# Side-chain swaps in a minibinder against a DUF2188 protein

The target was a DUF2188 domain-containing protein from Bradyrhizobium, possibly a single domain of it.

Target sequence: MHASPVTTRVTMASEHQGIEYTIVQTINPSGWKWSFERHGRSPRTGIAFNRAEAIAAVRRAIDLLLREQQRQ

Starting minibinder, 91 residues: MRRFLRRLRRKFAKAAEVLSPEDREDFREDMQTFIDMVEARVDAAEAGEAGAAGGGRLSPKEVKQIFQLYEAMREENRQIYKEAIDAIDRQ

In silico complex, binder last:
Amino acid sequence: MHASPVTTRVTMASEHQGIEYTIVQTINPSGWKWSFERHGRSPRTGIAFNRAEAIAAVRRAIDLLLREQQRQ
Amino acid sequence: MRRFLRRLRRKFAKAAEVLSPEDREDFREDMQTFIDMVEARVDAAEAGEAGAAGGGRLSPKEVKQIFQLYEAMREENRQIYKEAIDAIDRQ
């Protein structure tokens, strides 16, 4: 019950263009994981060297998703 | 480092062929995001040293960070991506 307080490092949850994304600092090895959910698909995820890069990457991935949805 | 990136691009192209068409597109985008991030670091190193001595390259610490992030990417990504990459590594 007291075994896992440090395995959850949620650094940031935010929105971009109406889509919620999360940024989590990983451990072992260290990195910054970004993710967002998609309709009827597995979440998109990625990793970056630092928080700012993770935010930029997830926002770009969301922009691409919305552009593709607009075309379909 | 650029040779490493060229090898990764070739490996990812082959790994994409192992995946379903839907997963292939997601895989290509996710891997390209990783490649772009590393290339930006290499480009920045080259620009930072262009006006100094010797020509630009990443420090040993930066190279180590890139390899560590690649391992983290493999471990934290979808299992089907990891399996596809590993299958190509076995060839």

The site combined a hydrophobic patch (Pro29, Ile47, Ala48, Phe49) with charged residues, including Arg38, Arg41, Arg44 and Glu53. The binder met it with helices 2 and 3. All structures and binding outcomes here were computational predictions, not measurements. Each mutant was compared with the baseline, the best design up to that point.

## E22Y, D30T, L69E

The E22Y, D30T and L69E swaps were predicted to hurt binding. No reliable complex emerged. Binder Asp30 had paired with target Arg44, and binder Leu69 had rested on target Ile47, Ala48 and Phe49. Losing a salt bridge and placing a charge on that greasy patch could each have been costly.

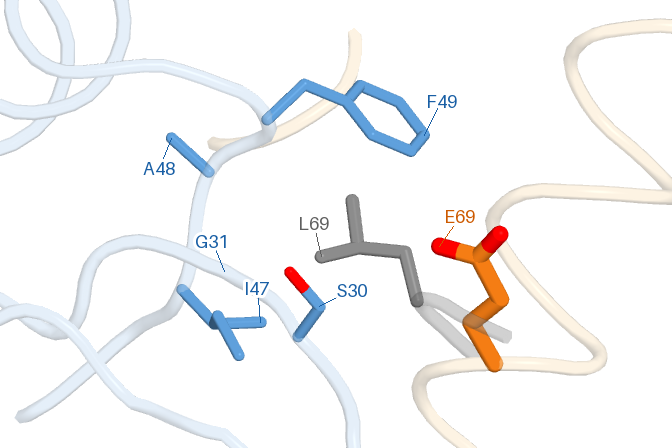
L69E near target Ile47, Ala48 and Phe49, with the old side chain gray, the new one orange and target residues blue. The close-ups each come from a single predicted structure, whose polar contacts are dashed; only those that persist from model to model count as bonds in the text.

## E25R, L69Y, Q79G

E25R, L69Y and Q79G rendered the binder less potent in the prediction. Its placement became uncertain. Of the replaced residues, only Leu69 had held a steady target contact. Tyrosine may have fitted poorly there, although glycine could also have destabilized helix 3.

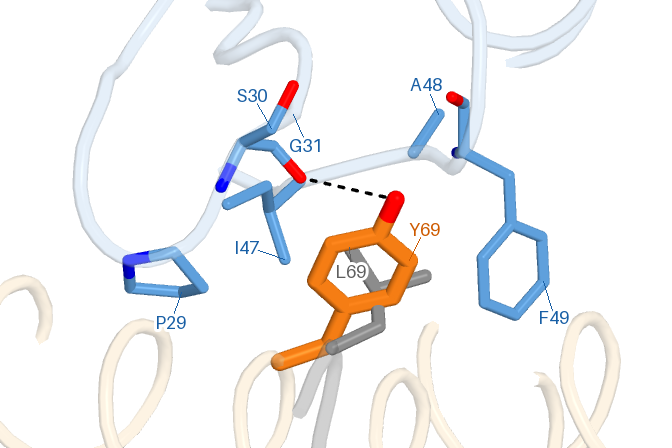
L69Y near target Pro29, Ile47 and Phe49.

## T33D, L69R, E75R

With T33D, L69R and E75R, computed affinity fell below the baseline. No dependable binding mode was found. Binder Thr33 and Glu75 had only grazed target Trp34 and Pro29, respectively, so the charge replacing Leu69 was a plausible, unproven cause.

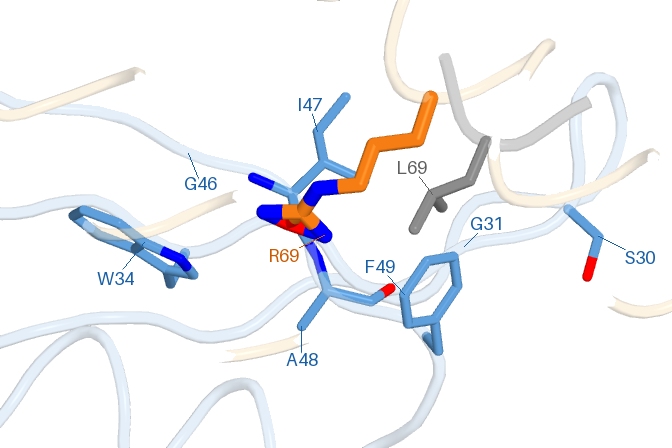
L69R near target Ile47, Ala48 and Phe49.

## D23H, R41Y, A72Q

The D23H, R41Y, A72Q mutant underperformed the baseline in modelled binding. It could not be placed with confidence. Binder Arg41 had lain against target Phe49 and paired with target Glu53, a salt bridge tyrosine cannot make. Glutamine may also have crowded target Pro29, where binder Ala72 had sat.

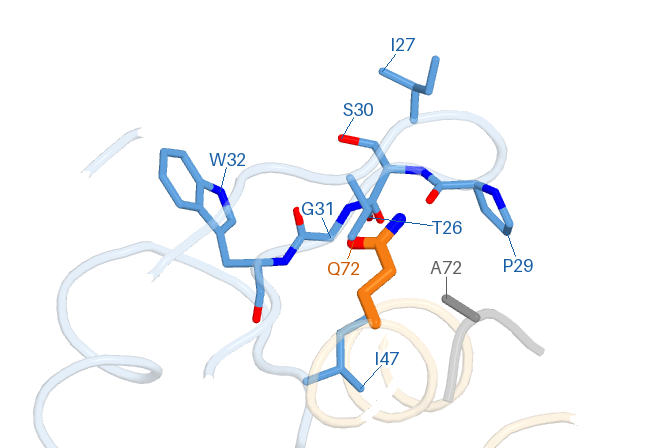
A72Q laid onto the earlier pose, near target Pro29 and Ile47.

## E29P, R41E, N77G

The predicted verdict on E29P, R41E and N77G was an impaired binder. The complex was unresolved. The swaps removed salt bridges to target Arg44 and Glu53 and a side chain that hydrogen-bonded to target Thr45. Proline and glycine also tend to destabilize helices.

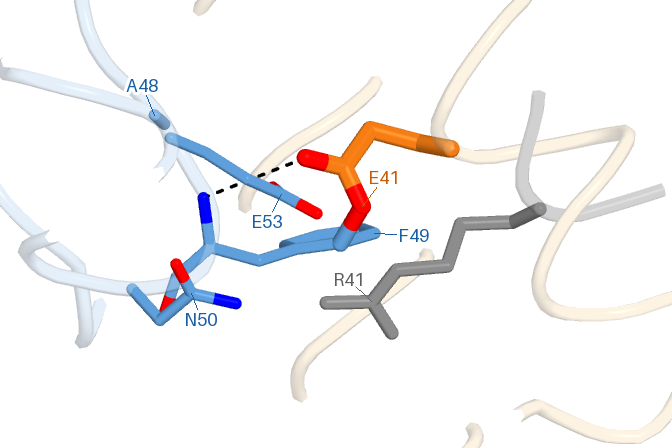
R41E near target Phe49 and Glu53.

## E22D

For predicted binding, E22D was neutral. Neither acid at this helix 2 position held a steady target contact. Binder Phe34 gained contact with target Ile47, but the baseline stood.

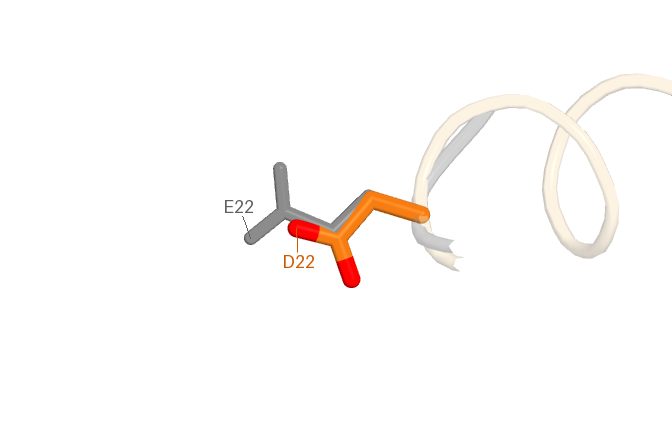
E22D, with the old binder laid onto the new pose and no target residue close enough to draw.

## L69A

The L69A swap was predicted to hurt binding. Trimming this one side chain left no trustworthy complex. Alanine suits helices, so the likely cause was lost hydrophobic contact with target Ile47, Ala48 and Phe49.

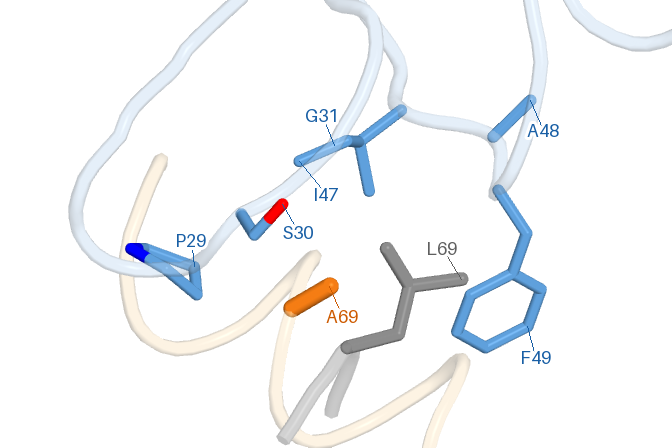
L69A near target Ile47, Ala48 and Phe49.

## M37S

M37S rendered the binder more potent in the prediction. Methionine, in helix 2, had covered target Ala48 and Phe49. Serine kept Phe49 and hydrogen-bonded to target Glu53. The binder shifted, bringing its Glu22 and Asp23 into salt bridges with target Arg41, while its Asp26 lost that partner. The smaller side chain may have allowed better seating. This mutant became the baseline.

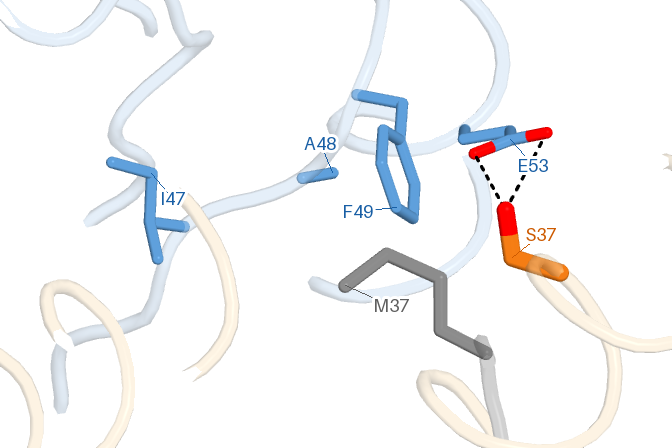
M37S near target Ala48, Phe49 and Glu53.

## E25R

With E25R, computed affinity matched the baseline. Binder Glu25 had touched target Leu64 and paired with target Arg67 and Arg71, but lay near the like-charged target Glu68. Arginine paired with Glu68 instead, apparently an even trade. The swap was not kept.

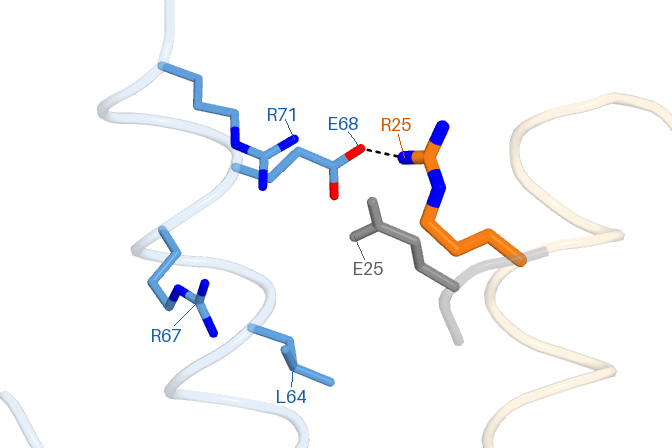
E25R near target Leu64, Arg67, Glu68 and Arg71.

## T33V

The T33V mutant underperformed the baseline in modelled binding. Threonine, in helix 2, had hydrogen-bonded to target Arg60. Valine, similar in size but lacking the hydroxyl, touched target Trp34 and Ala57 instead. That packing seemingly did not repay the lost bond.

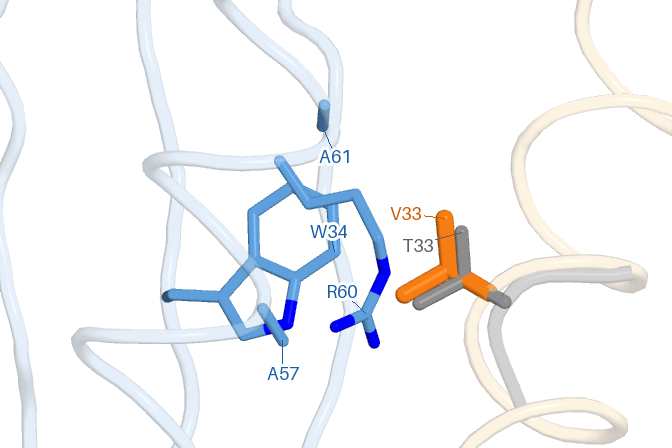
T33V near target Trp34, Ala57 and Arg60, with the old binder laid onto the new pose.

## K64E, Q65H, Q79E

The predicted verdict on K64E, Q65H and Q79E was an improved binder. In helix 3, Gln65 had only brushed target Phe49, whereas histidine nestled against target Ser30 and hydrogen-bonded to its backbone. Neither glutamate made steady contact, though their charge may have suited the arginine-rich target. No swap was isolated, and all entered the baseline.

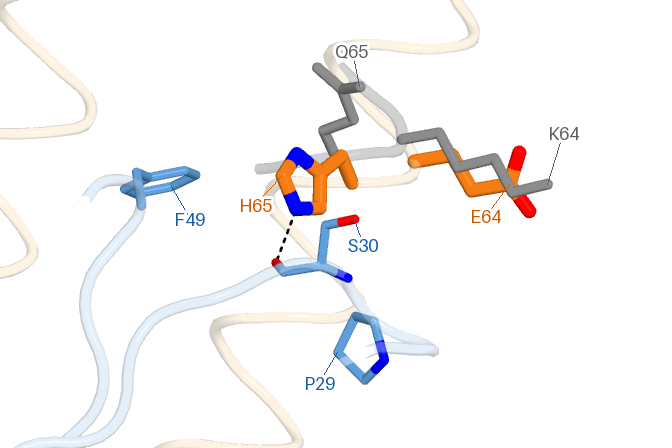
Q65H and K64E, with target Pro29, Ser30 and Phe49.

## T33I

For predicted binding, T33I was beneficial. Like valine, isoleucine gave up the hydrogen bond to target Arg60, but it lay against that residue as well as target Trp34 and Ala57. Binder Asp36 also gained a salt bridge to Arg60. The extra carbon probably filled space that valine could not, though the baselines differed. T33I was carried forward.

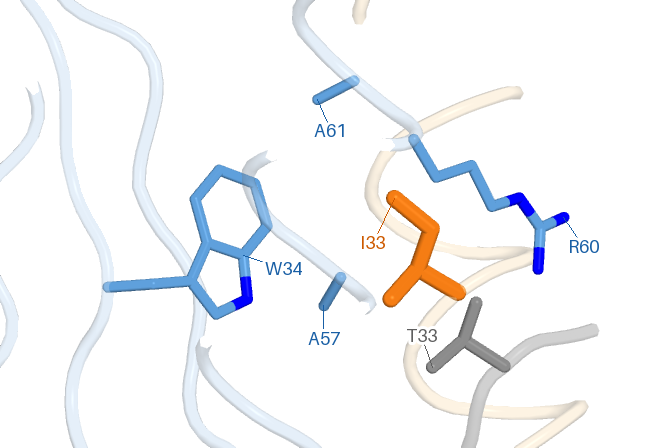
T33I near target Trp34, Ala57 and Arg60.

## E22D, L69I, M73L

The E22D, L69I and M73L swaps were predicted to be neutral for binding. Binder Ile69 preserved leucine's contacts with target Pro29, Ile47 and Phe49, consistent with a preference for branched hydrophobes there. Binder Asp22 traded a salt bridge with target Arg41 for a backbone hydrogen bond, and position 73 moved from target Ile47 to Gly46. None was kept.

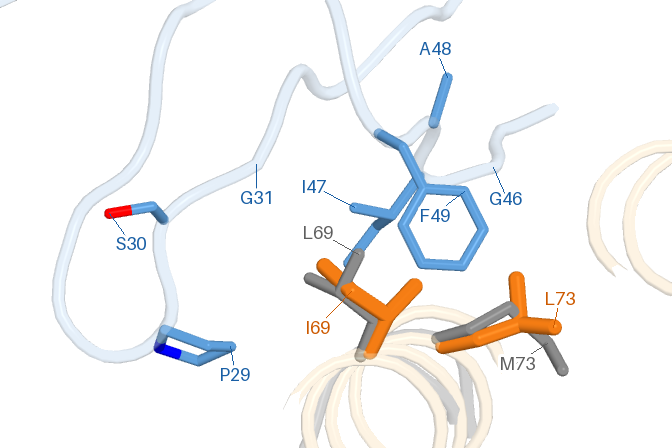
L69I and M73L near target Pro29, Gly46, Ile47 and Phe49.

## D23Y, Q68Y, N77Y

D23Y, Q68Y and N77Y rendered the binder far less potent in the prediction. No credible complex remained. Binder Asp23 had paired with target Arg41, Gln68 had touched target Pro29, and Asn77 had hydrogen-bonded to the backbone of target Thr45. Bulky rings may have disrupted any of these.

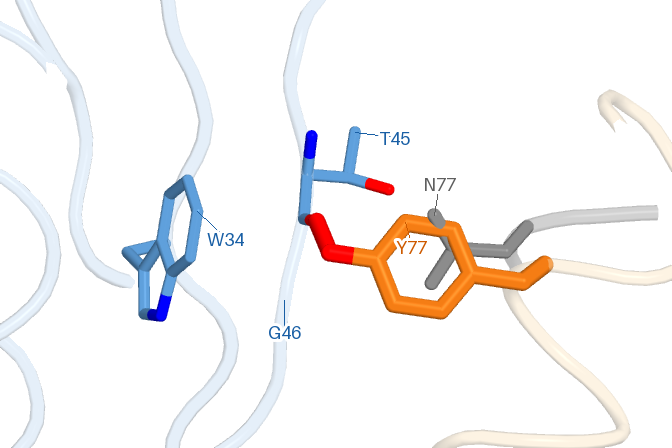
N77Y near target Trp34, Thr45 and Gly46.

## V38F, L69M, M73I

With V38F, L69M and M73I, computed affinity dropped far below the baseline. The new side chains kept the old partners, and binder Met69 added target Gly31 and Ala48. However, binder Arg41 lost its salt bridge to target Glu53, and binder Asn77 its bond to target Thr45. Reshaping the hydrophobic face may have displaced these polar anchors.

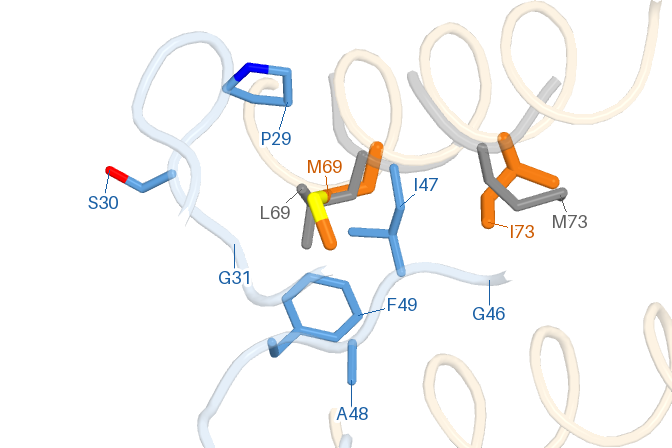
L69M and M73I near target Gly31, Ile47, Ala48 and Phe49.

## Y81Q

The Y81Q mutant underperformed the baseline in modelled binding. Tyr81, in a binder loop, had only skimmed target Arg44, and glutamine made no steady contact. Those contacts hardly explained the result. The effect may have been indirect, since binder Ile33 lost contact with target Trp34, and binder Glu76 with target Ile47.

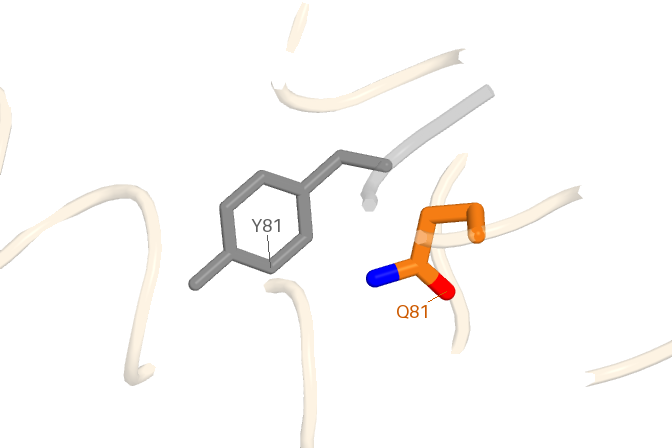
Y81Q, with the old binder laid onto the new pose and no target residue close enough to draw.

## D30V, D36E, I80M

The predicted verdict on D30V, D36E and I80M was a severely impaired binder. Binder Val30 still touched target Arg44 but could not form aspartate's salt bridge, a plausible contributor. Binder Glu36 retained the pairing with target Arg60, while position 80 exchanged target Pro43 and Thr45 for Ser42.

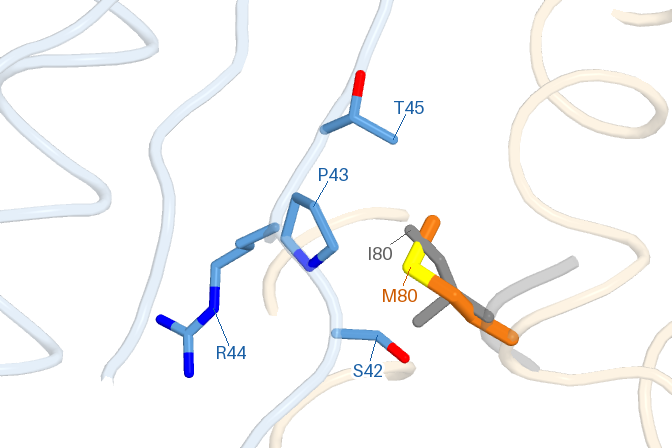
I80M near target Ser42, Pro43, Arg44 and Thr45.

## E25R, E29V, E76D

For predicted binding, E25R, E29V and E76D together were beneficial. Binder position 25, without a steady contact in this baseline, now paired with target Glu68. Binder Val29 gave up a salt bridge to target Arg44 but lay against Ala61 and Leu64 on the target's helix, a fitting nonpolar match. Binder Asp76 lost glutamate's salt bridge to target Lys33. E25R alone had been neutral earlier, so the gain may have depended on context. All were carried forward.

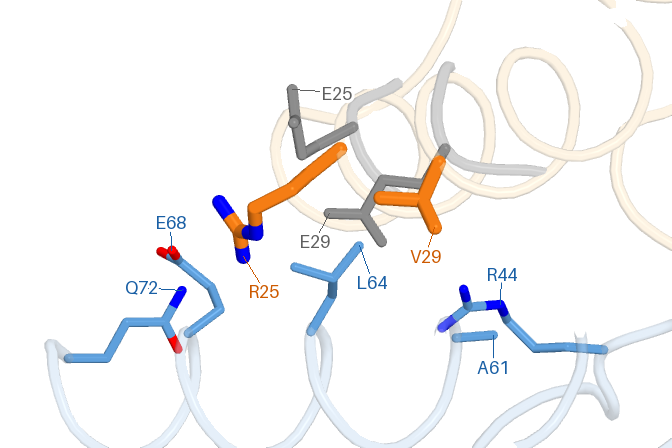
E29V and E25R near target Arg44, Ala61, Leu64 and Glu68.

## R25H, D26E, S37G

The R25H, D26E and S37G swaps were predicted to hurt binding. Binder Glu26 kept aspartate's salt bridges to target Arg38, Arg41 and Arg44. However, binder His25 lost the pairing with target Glu68, and binder Gly37 scarcely reached target Phe49. Either loss could have mattered.

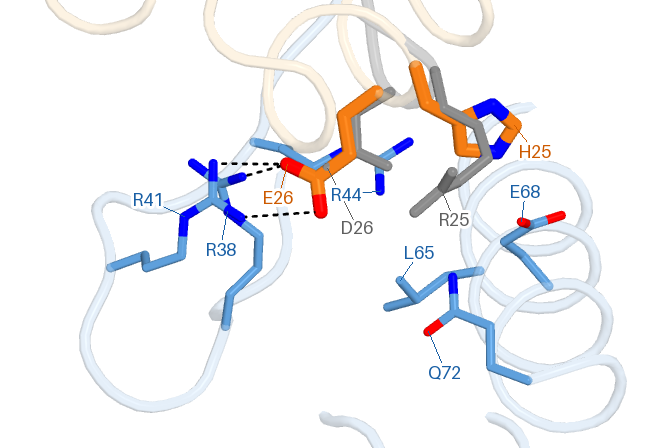
D26E and R25H near target Arg38, Arg41, Arg44 and Glu68.

## The final design

The best design carried E25R, E29V, T33I, M37S, K64E, Q65H, E76D and Q79E. It was predicted to bind far better than the start, with a confidently modelled interface.

Final sequence: MRRFLRRLRRKFAKAAEVLSPEDRRDFRVDMQIFIDSVEARVDAAEAGEAGAAGGGRLSPKEVEHIFQLYEAMREDNREIYKEAIDAIDRQ

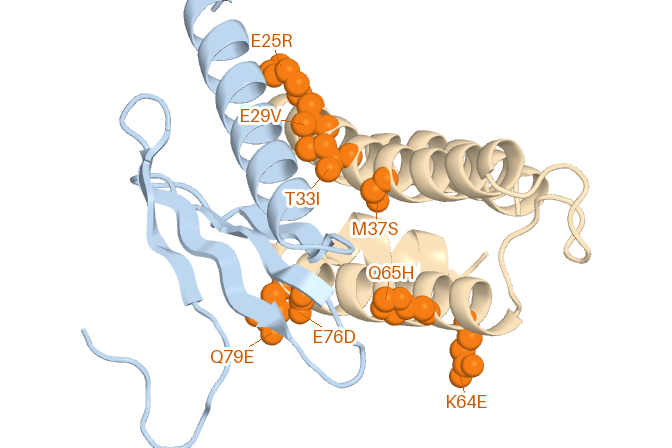
The final complex, with the target pale blue, the binder pale orange and side chains that differ from the start as orange spheres.

## What this target wants from a binder

The predictions favored leucine or isoleucine at binder position 69, against target Pro29, Ile47 and Phe49. Binder Ser37, Val38 and Ile66 also bordered Phe49, with serine preferred to methionine at 37. Binder Ile33, and probably Val29, supplied nonpolar cover for the target's helix.

Around this core, the favored design offered acids at binder positions 22, 23, 26, 30 and 36 to target Arg38, Arg41, Arg44 and Arg60. Binder Arg25 and Arg41 met target Glu68 and Glu53, while binder His65 and Asn77 hydrogen-bonded to the target's backbone.

The predictions argued against alanine at binder position 69, valine at 33 and glutamine at 81. With less certainty, because the swaps came in groups, they disfavored charged or aromatic residues at 69, bulky rings at 38 or 77, helix-breaking residues, and the loss of binder Asp30 or Arg41.